The binder covered a largely hydrophobic, helical surface on a DHHA1 domain-containing protein from Thermoplasmatales, with basic side chains along its edges.

Target sequence: MLSSIIDGNGKMGKNSVPVAYFLGFENLKQEMETNWKLFKTKIIDYTYRSLGEMFSTPHISYFYAPESEMAGAISGILMLYLADQTKPVIGFSVGKDETKVSSRGTRKLVSRGLNLSLVMRDASAAVGGSGGGHDIAAGAVIPKGKEIQFLETAEKIIETQIGKVQAKAR

The starting design was a 76-residue minibinder: DEAEEIAREAYKKNVKFLYEDDGLEVPEDSFDDVLEEVREDLSYLPPMTPEVEKLTIKILVFVIVLRKALELARNQ

Every structure here, and every gain, loss or tie, was computed rather than measured.

The first design made the change N14T in the binder's first helix, where Asn14 hydrogen-bonded to the target's Tyr81. Relative to the starting design, it strengthened the predicted association. Thr14 only grazed the target's Leu80 and Tyr81, but the binder shifted, bringing its Phe17 onto the target's Gly76 and Met79 and its Leu24 onto the target's Phe25. This new packing may have outweighed the contacts lost at Tyr81. N14T was carried forward.

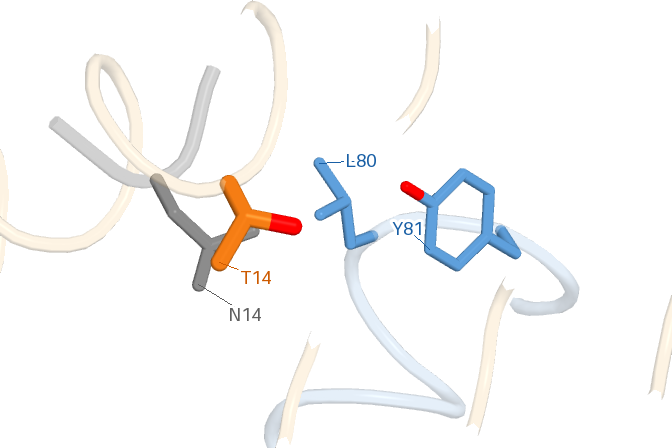
N14T beside the target's Leu80 and Tyr81, with the old side chain gray, the new one orange and target residues blue. Only one of the repeated predictions is pictured each time, with dashes for its possible hydrogen bonds; the text goes by what most predictions agree on, which may be fewer bonds.

Next came K13E and D22E, both in the first helix. Lys13 lay against the target's Leu80, and Asp22 formed a salt bridge with its Arg104. With these changes, the binder was predicted to bind more loosely. Glu22 kept the bridge, but Glu13 scarcely reached Leu80, and the binder's Phe17 and Asp21 lost contacts. Glutamate may suit that greasy patch less than lysine's longer hydrocarbon stem, though neither change was tested alone.

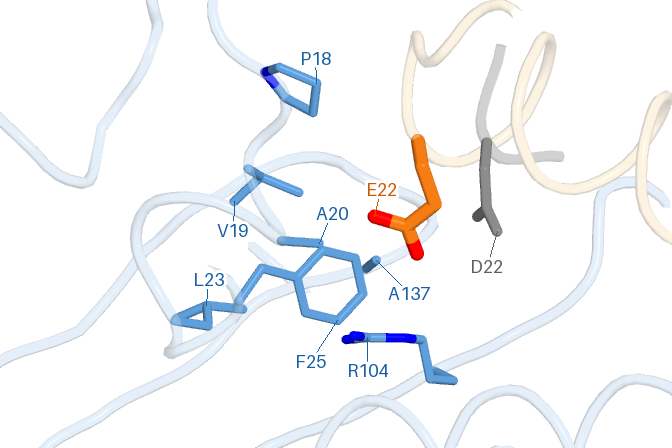
D22E near the target's Phe25, Arg104 and Ala137.

E2R and L45D altered first-helix Glu2, which had no lasting target contact, and the loop residue Leu45, which brushed the target's Ile44. Predicted binding was enhanced, and both changes were kept. Neither new residue steadily touched the target, so the contacts left the gain unexplained.

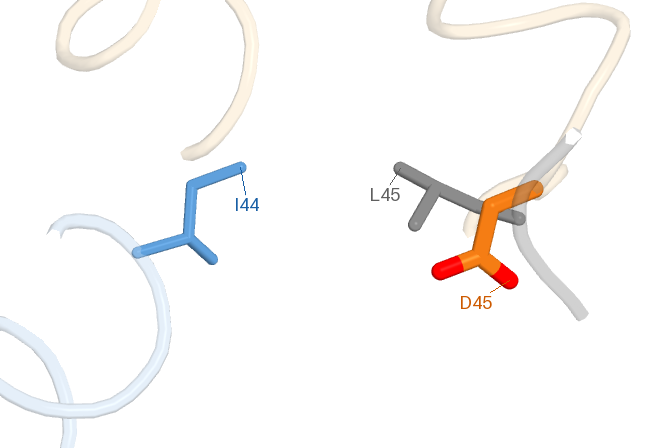
L45D near the target's Ile44.

The following design combined K12R, in the first helix, with D45L; neither old residue held a target contact. The computed effect on binding was about neutral, leaving the running best in place. Arg12 stayed clear, while the restored leucine again brushed the target's Ile44. Aspartate therefore seemed inessential at position 45, unless Arg12 compensated for its removal.

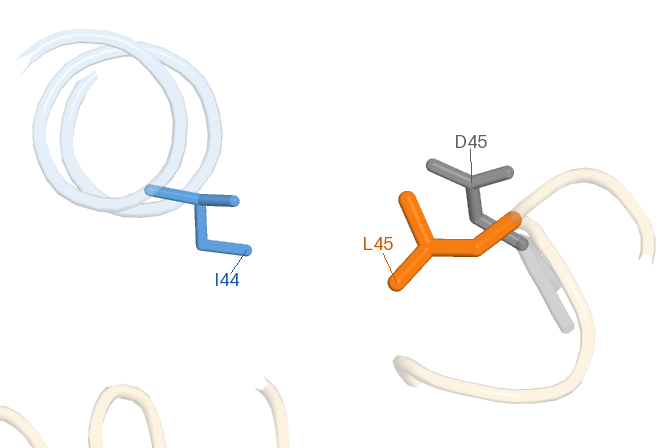
D45L near the target's Ile44.

K58H replaced a third-helix lysine that rested on the target's Tyr81. Predicted affinity stood roughly level with that of the running best, and the change was dropped. His58 made no steady contact, but the binder's Leu55 moved against Tyr81, perhaps making up the difference.

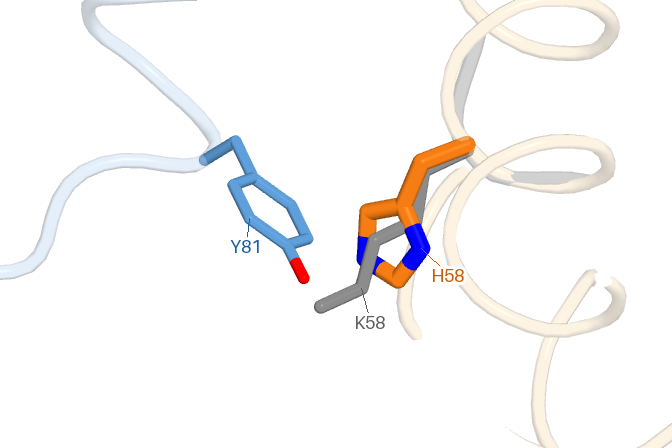
K58H beside the target's Tyr81.

A10L and K13W enlarged two first-helix residues. Ala10 shared a backbone hydrogen bond with the target's Tyr81, and Lys13 leaned on its Leu80. Relative to the running best, the pair greatly weakened the predicted association. No reliable binding arrangement emerged, so new contacts could not be read. Crowding where the helix approached the target was one possible cause.

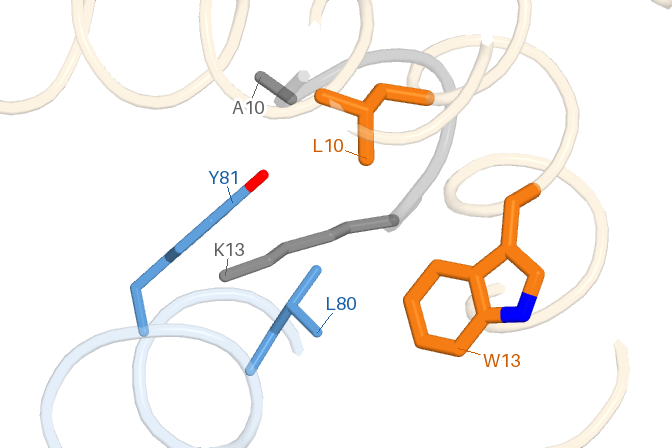
K13W and A10L, overlaid on the earlier design's pose, beside the target's Leu80 and Tyr81.

V52W and E71W put tryptophans into the third helix, where Val52 had a backbone hydrogen bond with the target's Tyr48 and Glu71 just reached its Lys29. This variant was expected to bind much as before and was set aside. Trp52 kept the bond, and Trp71 found no stable partner. A large ring presumably adds little unless it has a surface to lie against.

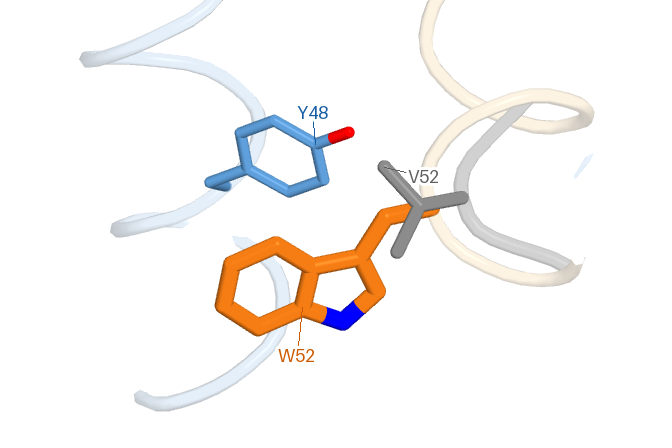
V52W beside the target's Tyr48.

L24F and L66F exchanged leucines for aromatic rings. Loop residue Leu24 touched the target's Phe25, while third-helix Leu66 touched both Phe25 and Met32. Modelled binding was sharply diminished. Yet both rings kept those partners, with Phe24 adding the target's Met12 and Tyr21, and Phe66 adding its Leu28. The contacts did not explain the loss, although two rigid rings around Phe25 may have strained the fit. Touching more residues need not mean fitting better.

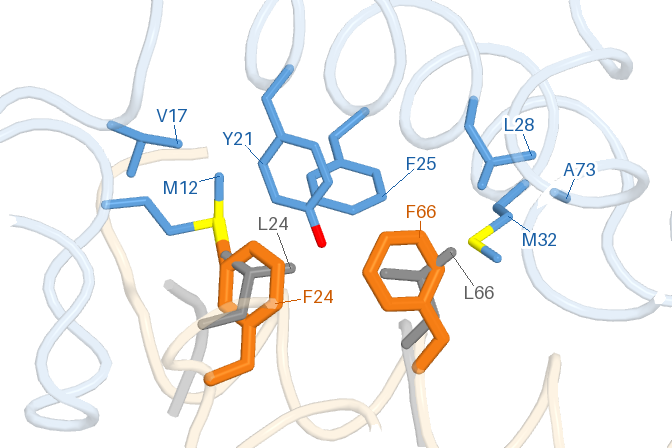
L66F and L24F among the target's Met12, Tyr21, Phe25, Leu28 and Met32.

V52E returned to the valine whose backbone bonded to the target's Tyr48. The predicted change in binding was negligible, and valine stayed. Glu52 retained the bond, as tryptophan had, consistent with an interaction that needs no particular side chain.

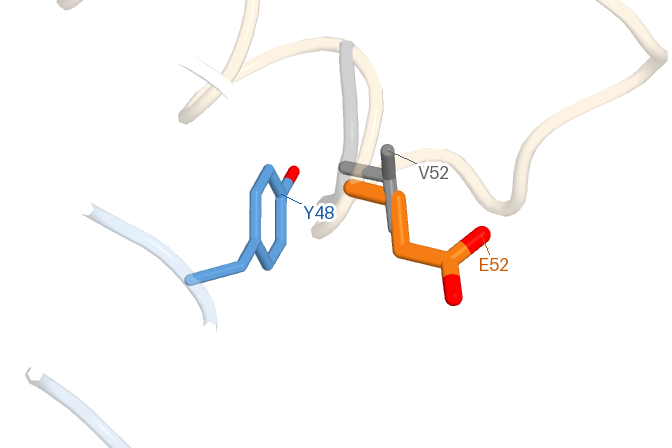
V52E beside the target's Tyr48.

L24I and L70W changed Leu24, on the target's Phe25, and third-helix Leu70, on its Phe25 and Lys29. Computed affinity remained close to that of the running best, which was retained. The binder repositioned, with Ile24 meeting the target's Pro18, Tyr21 and Phe22, and Trp70 spreading over its Phe22, Phe25 and Met32 and hydrogen-bonding to its Glu26. Meanwhile, the binder's Lys13, Glu37 and Asp41 lost packing, so gains on one side probably offset losses elsewhere.

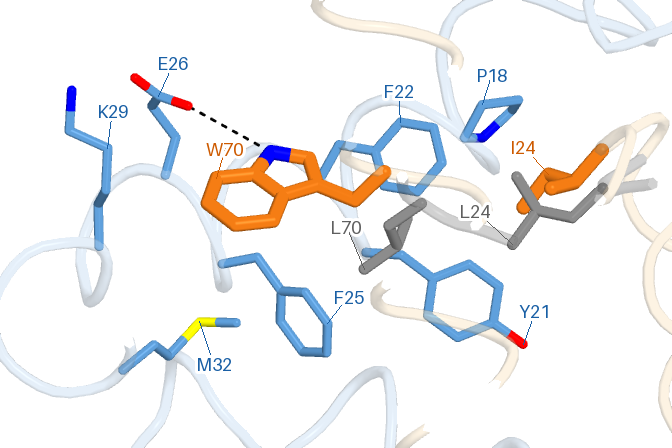
L70W and L24I among the target's Tyr21, Phe22, Phe25, Glu26 and Met32.

I59L and F62A lay in the middle of the third helix. Ile59 nestled among the target's Ile43, Ile44, Thr47, Tyr48 and Ile77, while Phe62 covered its Gly76, Ile77 and Leu80. Together they left the predicted association far weaker than that of the running best. The binder shifted, Leu59 lost Ile43 and Ile77 while gaining Tyr81, and Ala62 hardly reached the target. Glycine leaves room on a helix surface for a ring, which alanine cannot fill. That gap likely mattered, but the altered branching at position 59 could also have contributed.

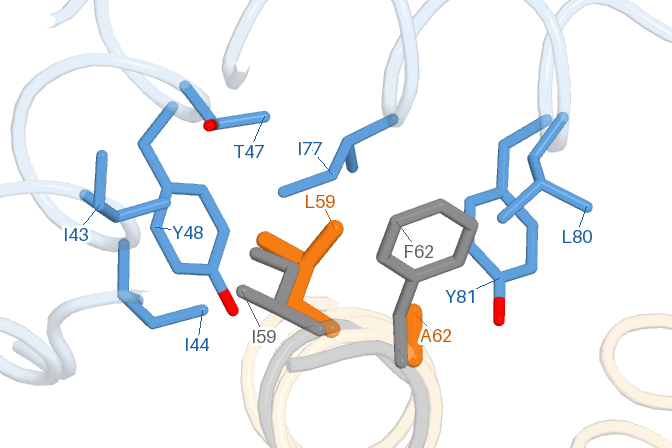
I59L and F62A against the target's Ile43, Ile44, Ile77, Leu80 and Tyr81.

L55F enlarged a third-helix leucine that sat on the target's Tyr48. The resulting binder was predicted to hold on about as tightly as before and was not adopted. Phe55 kept Tyr48 and also reached the target's Thr47 and Leu82, suggesting space for a ring but little reward for it.

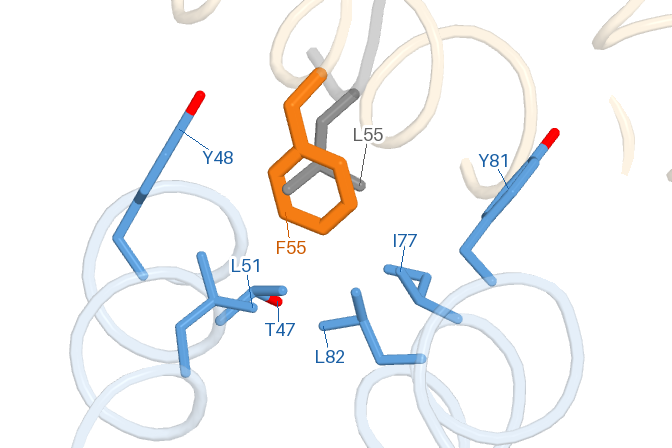
L55F beside the target's Thr47, Tyr48 and Leu82.

D22R and E37Y replaced two acidic residues. Asp22 paired with the target's Arg104; second-helix Glu37 paired with its Lys40 and both lay against and hydrogen-bonded to its Trp36. Predicted binding fell steeply. The modelled complex was too uncertain to assign contacts. Neither replacement could maintain its salt bridge, and Arg22 may have repelled Arg104, but their separate effects remained unknown.

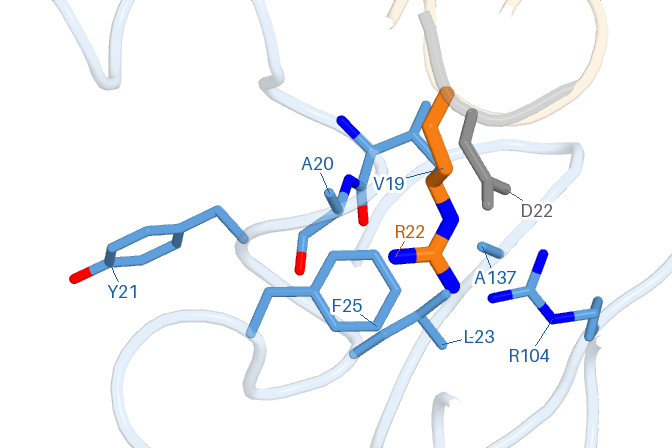
D22R, overlaid on the earlier design's pose, near the target's Phe25, Arg104 and Ala137.

E5R and D21N both lay in the first helix. Glu5 had no steady partner, whereas Asp21 touched the target's Thr106 and hydrogen-bonded to the backbone of its Arg107. The computed result was an increase in binding, and both changes were carried forward. Arg5 remained uninvolved, while Asn21 hydrogen-bonded to the target's Arg104 and Gly105 backbone and rested against its Ile136. An amide can both donate and accept hydrogen bonds, which may suit this loop, though a longer-range effect of Arg5 could not be excluded.

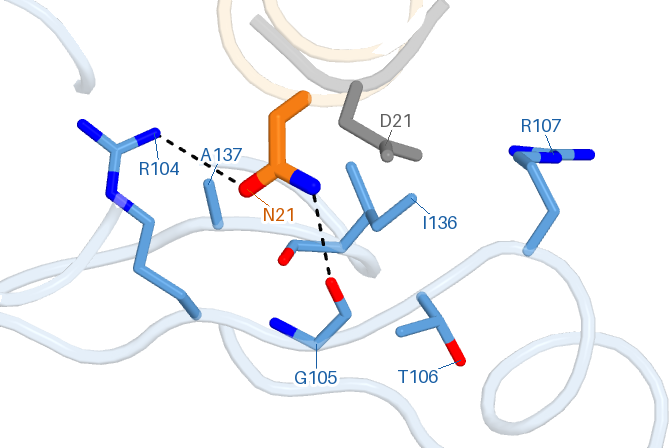
D21N among the target's Arg104, Gly105, Thr106, Arg107 and Ile136.

E20L and R74H changed first-helix Glu20, which lay against the target's Arg107, and third-helix Arg74, whose positive charge sat near its Lys29. Predicted affinity stood about even with that of the running best, so neither was kept. Leu20 still touched Arg107, and His74 settled against Lys29. Any relief of repulsion was apparently small, or offset by losing the acid near Arg107.

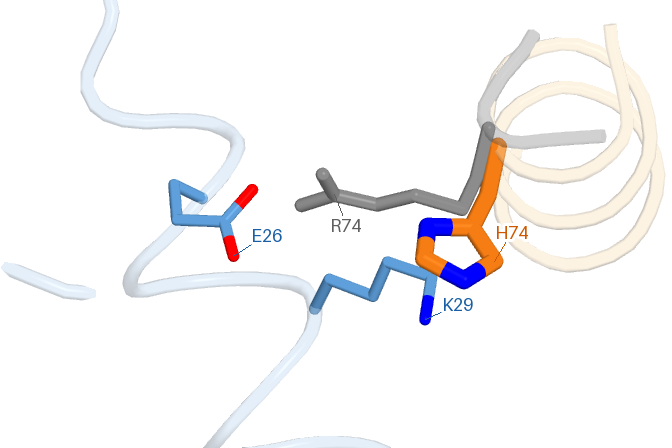
R74H near the target's Glu26 and Lys29.

The best design overall carried E2R, E5R, N14T, D21N and L45D. It had a confidently modelled interface and far better predicted binding than the start.

Final sequence: DRAERIAREAYKKTVKFLYENDGLEVPEDSFDDVLEEVREDLSYDPPMTPEVEKLTIKILVFVIVLRKALELARNQ

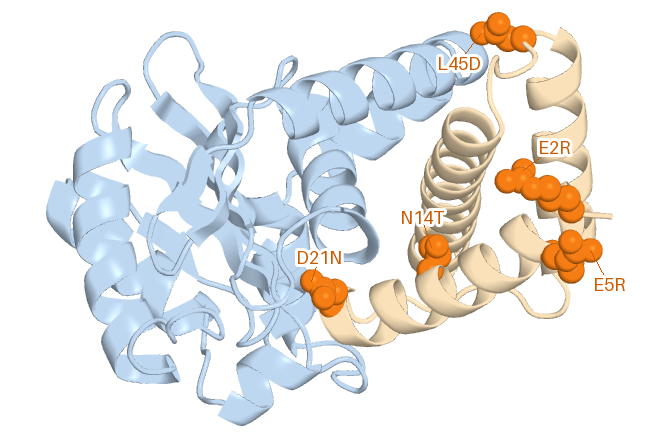
The final complex, with the target pale blue, the binder pale orange and side chains that differ from the start shown as orange spheres.

For this target, the predictions favor a hydrophobic third helix on the binder: Ile59 and Val63 against the target's patch around Ile43, and an aromatic Phe62 over its Gly76, Ile77 and Leu80. In the first helix, they favor threonine at 14, with Phe17 lying across the target's Gly76 and Met79, and probably an amide at 21 beside its Arg104 and Gly105. The polar edges appear to want acids, with the binder's Asp22 facing Arg104 and its Glu37 and Asp41 facing Lys40. Binder positions 52, 55 and 58 tolerated the substitutions tried.

The predictions disfavor combined bulk at binder positions 10 and 13, paired rings at 24 and 66, and exchanging Lys13 and Asp22 for glutamates. They also argue against shrinking Phe62 while reshaping Ile59, or removing the acids at 22 and 37. Each of these warnings applies to a pair of changes, with neither member singled out.